The target is an LRAT domain-containing protein from Alteromonadaceae.

Target sequence: MPIPLLWLGAGLAAGYSALRYADKEHANRQSMGASPGTTTTPVAPVDGSIVCCGIYGVFEHTGIWVDGRIIELAGNGLVRAVSPERFLQHRSGEHIFVACNEAGEPLAEDAVACRAAHKVYTYMPYNLIDNNCHQLCASLITDSQASLTGFGELNNLMAACYQSKVFWQPAVWDAGRHVF

Starting minibinder: SSEELYKAFMKFAEAKYQFLIDQYEEAAEEDDDENSPKAKYLKKQIKQSKEFMKYMKENKEEVLALFAQLQ

All structures and changes in binding described here came from a computational model, and none was measured.

The first step changed the binder's E to D at position 62, in the second helix, where the glutamate grazed target L5. The mutation seemed to leave predicted affinity intact, so the starting design remained the reference, the best design so far. The shorter aspartate kept no steady contact, suggesting that the original touch mattered little.

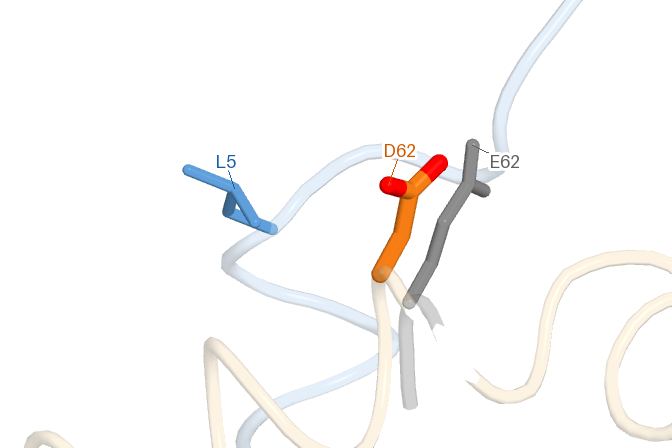
E to D at position 62 beside target L5, with the old side chain gray, the new one orange and the target blue. The close-ups each come from a single predicted structure, whose polar contacts are dashed; only those that persist from model to model count as bonds in the text.

The second step combined A to L at position 8, K to E at 16, L to R at 66 and L to Y at 70. Binder K16 had hydrogen-bonded to the backbone of target V58 and formed a salt bridge with E60. Binder L70 rested on target L128, while the other two made only glancing contacts. What these mutations did to predicted binding was weaken it severely, leaving no reliable placement. An acid facing target E60 was a plausible cause, though not an isolated one.

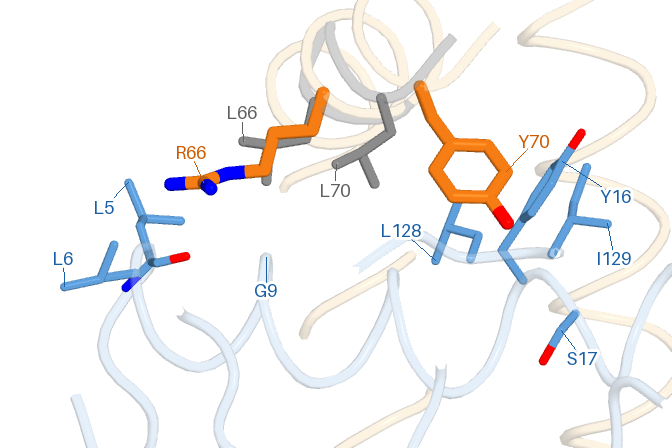
L to Y at 70 and L to R at 66, overlaid on the reference pose near target G9, Y16, L128 and I129.

Next came F to M at position 19, which lay against target R29 and S35, and K to E at 38, which touched target T38 and T40 and hydrogen-bonded to the T38 backbone. The computed verdict was inconsequential. Methionine kept only the contact with R29, and glutamate retained the packing without the hydrogen bond. A new bond from binder Q23 to target S35 may have compensated.

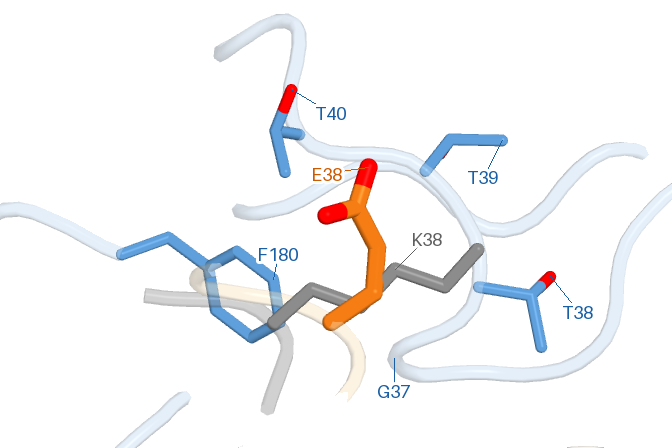
K to E at 38 near target T38, T40 and F180.

The fourth step made F to L at position 9, F to I at 12, L to A at 20 and Q to E at 48. The phenylalanines had covered a largely nonpolar patch including target L19 and F59. Binder L20 brushed target G57, and binder Q48 hydrogen-bonded to target S92. The set appeared to leave modelled affinity unchanged. Both replacements for phenylalanine still reached F59, and glutamate still bonded to S92, so the patch apparently accepted smaller hydrophobic groups.

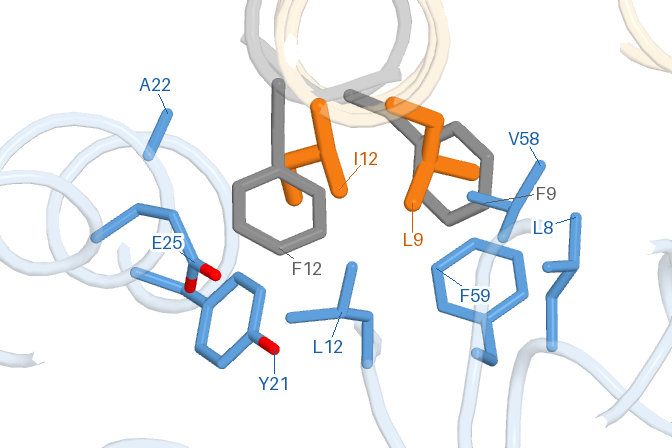
F to I at 12 and F to L at 9 among target L12, Y21, A22 and F59.

The fifth step tested K to P at position 16 alone, replacing the first-helix lysine that engaged target V58 and E60. Its effect on predicted binding was to weaken it drastically, and no dependable complex emerged. Proline can supply neither the hydrogen bond nor the charge, and it disrupts helices, so lost contacts and a distorted backbone could both have contributed.

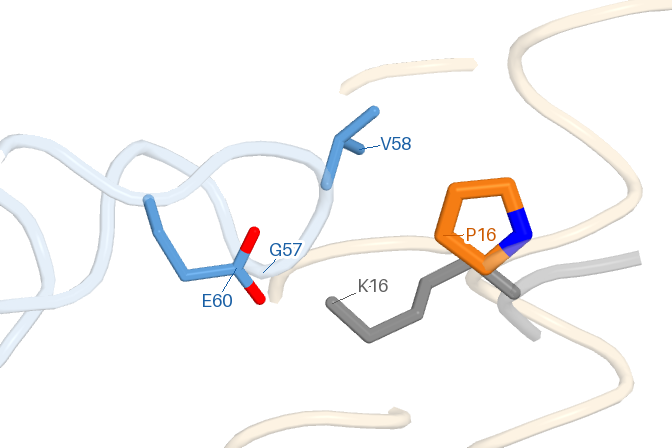
K to P at 16 near target G57, V58 and E60.

The mutation P to I at position 37 altered a residue that leaned on target F180 from the start of the second helix. The model judged it inconsequential. Isoleucine touched the same ring, suggesting that either nonpolar side chain sufficed.

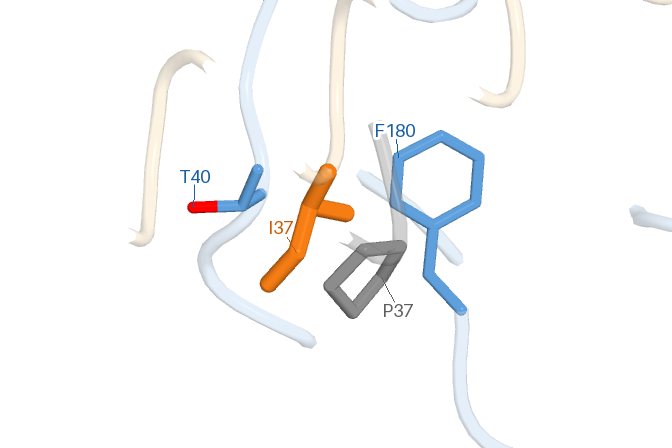
P to I at 37 beside target T40 and F180.

The seventh step paired K to R at position 16, opposite target V58 and E60, with L to N at 20, which had scarcely reached target G57. The pair seemed to enhance predicted affinity and gave a new reference. Arginine preserved the lysine's interactions despite approaching the like charge of target R29, and asparagine added a hydrogen bond to the G57 backbone. Binder S49 also gained a main-chain bond to target Y56. Fuller pairing with this stretch of target backbone probably helped, although the two mutations could not be credited separately.

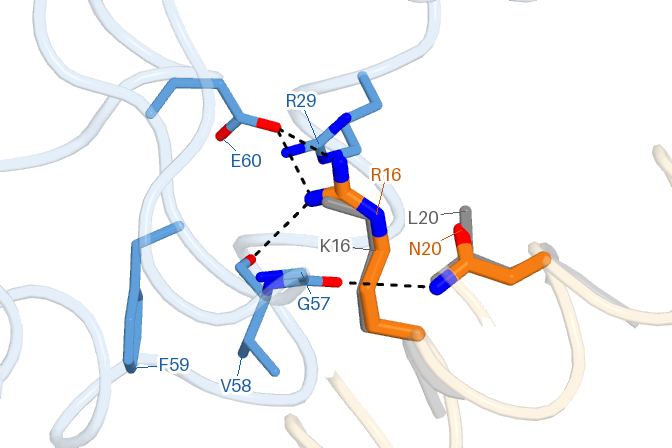
K to R at 16 and L to N at 20 with target R29, G57, V58 and E60.

The eighth step changed Q to Y at position 71, the binder's terminal residue, which had no lasting target contact. What this did to computed binding was leave it as it was. The ring reached target I129, but a contact from a presumably mobile chain end seemed to be worth little.

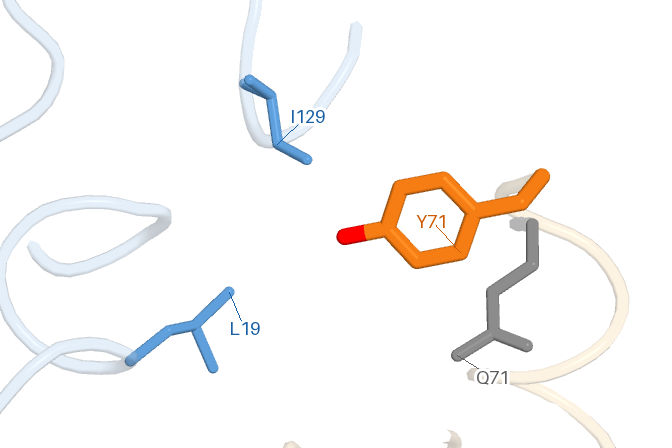
Q to Y at 71 near target L19 and I129, with the old binder overlaid on the new pose.

The ninth step introduced R to S at position 16, Y to W at 41, N to F at 59 and F to V at 67. Besides the arginine's salt bridge, these concerned the tyrosine's packing against target G37, H95, F97 and F180, and the phenylalanine's against target L12. Position 59 had no stable partner. The predicted verdict was strongly detrimental, with no trustworthy pose. Serine could not replace the salt bridge and tryptophan may have crowded its site, but neither was tested alone.

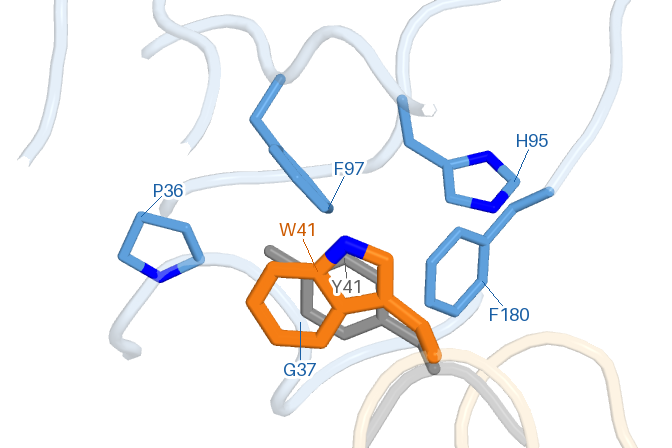
Y to W at 41, overlaid on the reference pose among target G37, H95, F97 and F180.

Then came L to F at position 5, R to Y at 16, Q to K at 23 and L to R at 66. The first three had touched target Y16, V58 and E60, and T38, respectively, while the last had no steady partner. The combination appeared to diminish modelled affinity greatly, and the binder found no settled position. As in earlier heavy losses, position 16 lacked a positive charge, though the other mutations may have shared the blame.

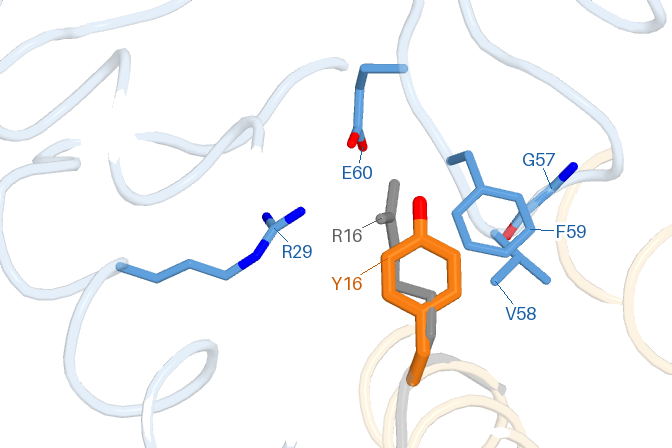
R to Y at 16, overlaid on the reference pose near target R29, V58 and E60.

The eleventh step altered the second helix with L to V at position 42, K to P at 44, S to A at 49 and F to W at 52. The leucine had skimmed target G37, and the lysine paired with target E94. The serine lay along target Y56 and G57, and the phenylalanine against target I3, Y56, V58 and F59. The effect on predicted binding was a large weakening. The binder shifted, the salt bridge vanished and tryptophan missed I3, although alanine kept the main-chain bond. A proline within the helix or the bulkier ring may have forced the movement.

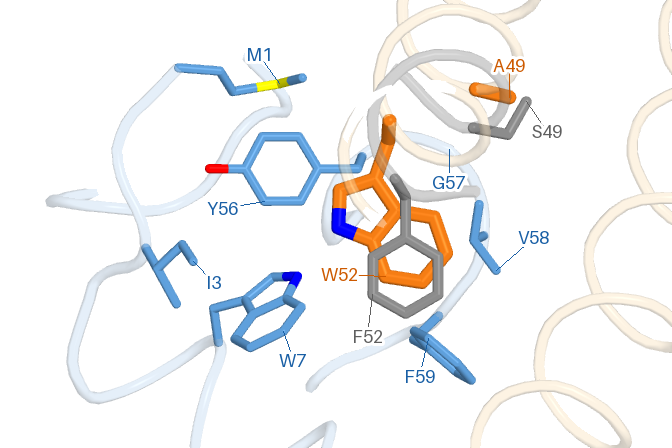
F to W at 52 and S to A at 49 near target I3, Y56, G57, V58 and F59.

The twelfth step made F to Y at position 9, S to L at 49, E to D at 51 and L to F at 70. Binder F9 had touched target L12 and F59, binder S49 target Y56 and G57, and binder L70 target L128. Position 51 had no regular contact. The computed verdict was heavily detrimental, with no credible arrangement. Leucine may have been too large beside G57, or the tyrosine hydroxyl unsuited to nonpolar surroundings.

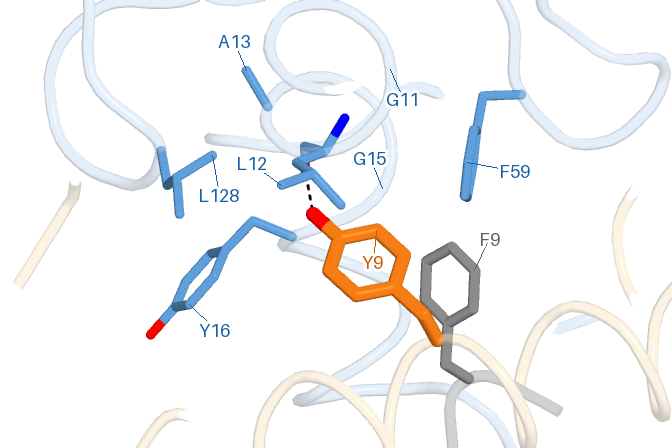
F to Y at 9 near target L12, G15, Y16 and F59.

The mutation K to R at position 38 replaced the lysine lying on target T38 and T40. It seemed to enhance predicted affinity and was carried into the reference. Arginine kept those contacts and the hydrogen bond to the T38 backbone, and also reached target F180. Its longer side chain and flat guanidinium group, well suited to aromatic rings, probably explained the gain.

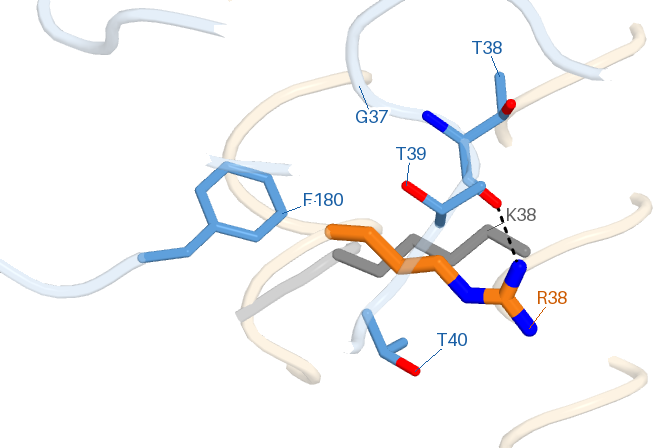
K to R at 38 with target T38, T40 and F180.

The fourteenth step combined P to F at position 37, Y to Q at 41, F to I at 67 and L to F at 70. The proline and tyrosine had both touched target F180, position 67 by then had no firm contact, and the leucine sat on target L128. What the set did to modelled binding was weaken it. Binder positions 37, 38 and 41 all lost F180, which probably outweighed new contacts with target T40, P170 and L12.

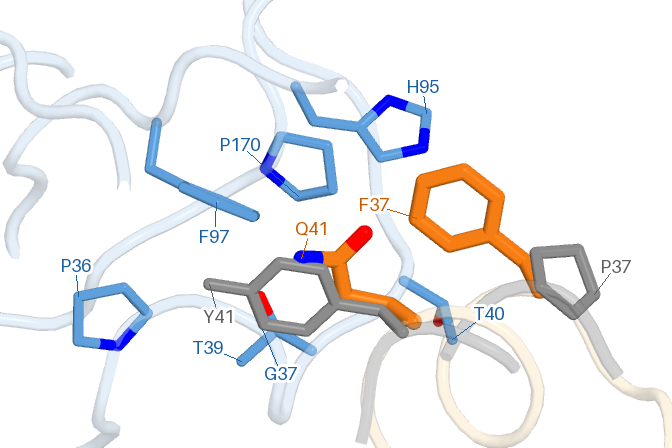
Y to Q at 41 and P to F at 37 near target T40, H95, F97 and P170.

The fifteenth step made F to I at position 9, F to K at 19, Q to A at 48 and L to M at 66. The first three had met target L12 and F59, S35, and S92, respectively, and the fourth lacked a steady partner. The predicted verdict was beneficial, and all four entered the reference. Isoleucine settled on target G11, alanine on Y56 and methionine on I3 and L8, while lysine only grazed S35. Binder L5 and A8 also gained contact with target G15. Closer packing against the target's glycine-rich helix was a likely reason, though no single mutation could claim it.

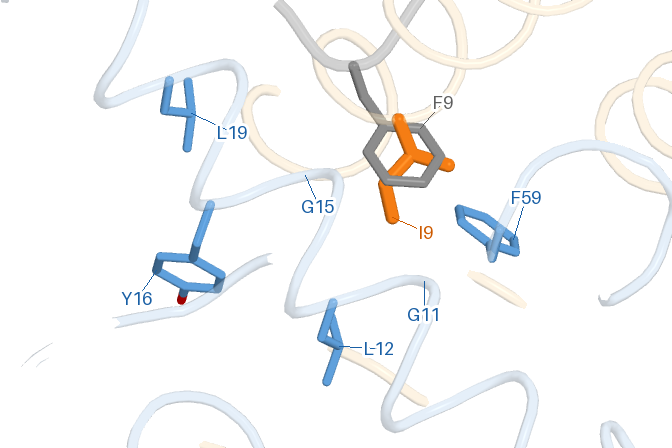
F to I at 9 near target G11, L12, G15 and F59.

The sixteenth step introduced F to K at position 12, Q to N at 23, L to F at 42 and S to A at 49. Binder F12 had packed against target A14, V58 and F59, and binder Q23 had hydrogen-bonded to target S35. The other two bordered target G37 and G57, respectively. Predicted affinity appeared to diminish sharply. The binder moved, losing the bonds from positions 23 and 49 and several first-helix contacts, and lysine touched only target L19. Placing a charge on the nonpolar patch was one plausible cause.

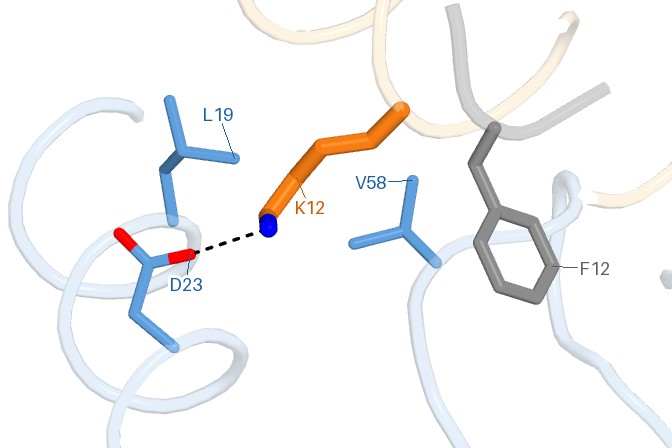
F to K at 12 near target L19, D23 and V58, with the old binder overlaid on the new pose.

Another step made L to F at position 5, Q to I at 23, R to Q at 38 and S to R at 49. The leucine had rested on target L12, G15 and Y16, and the others had hydrogen-bonded to target S35, T38 and Y56, respectively. The effect on computed binding was a severe weakening, with no convincing pose. Lost polar contacts or added bulk at positions 5 and 49 could have been responsible.

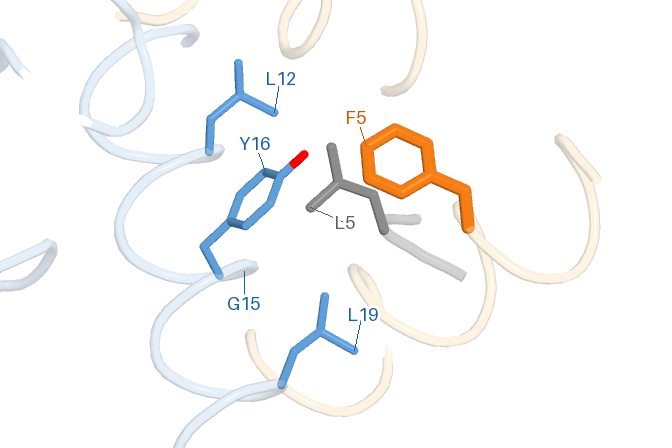
L to F at 5, overlaid on the reference pose among target L12, G15, Y16 and L19.

The eighteenth step tested S to K at position 49 alone, where serine packed on target G57 and shared a main-chain hydrogen bond with Y56. The model's verdict was strongly detrimental, and it could not place the binder reliably. Such a bond requires close approach, which a long side chain probably prevented. That reading also fitted the leucine and arginine variants, while the alanine variants carried other mutations that could explain their losses.

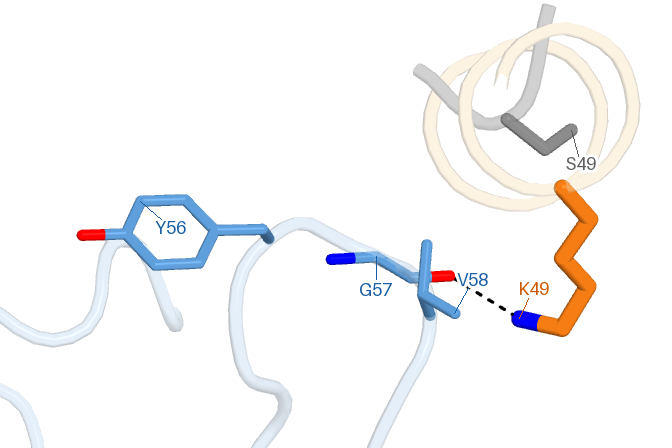
S to K at 49 beside target Y56, G57 and V58.

The best design was therefore the one from the fifteenth step, with a confidently modelled interface and far better predicted binding than the start. It carried I9, R16, K19, N20, R38, A48 and M66.

Final minibinder: SSEELYKAIMKFAEARYQKNIDQYEEAAEEDDDENSPRAKYLKKQIKASKEFMKYMKENKEEVLAMFAQLQ

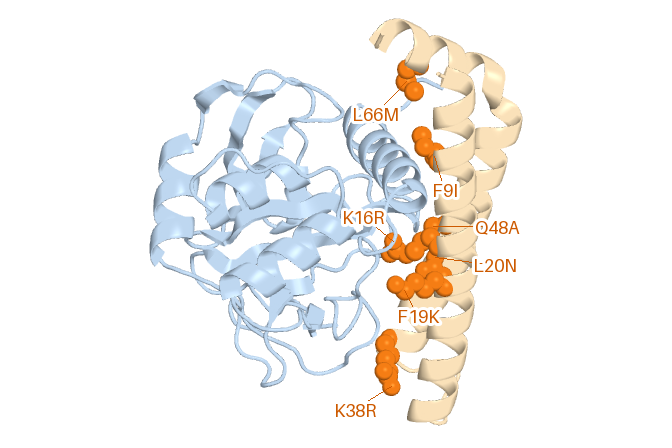
The final complex, with the target pale blue, the binder pale orange and side chains that differ from the start as orange spheres.

The predictions favored a binder that gripped the target segment from Y56 to E60, using a basic residue at position 16, asparagine at 20 and a small serine at 49. Around this they favored hydrophobic side chains at binder positions 5, 9, 12, 52, 66, 67 and 70, covering the target's N-terminal helix, V58, F59 and L128. Arginine at 38 and tyrosine at 41 held target F180, while glutamine at 23 bonded to target S35. The clearest things to avoid were proline at 16 and lysine at 49. Evidence from combined mutations also argued against other nonbasic residues at 16, other bulky ones at 49, a charge at 12, proline at 44 and any loss of contact with target F180.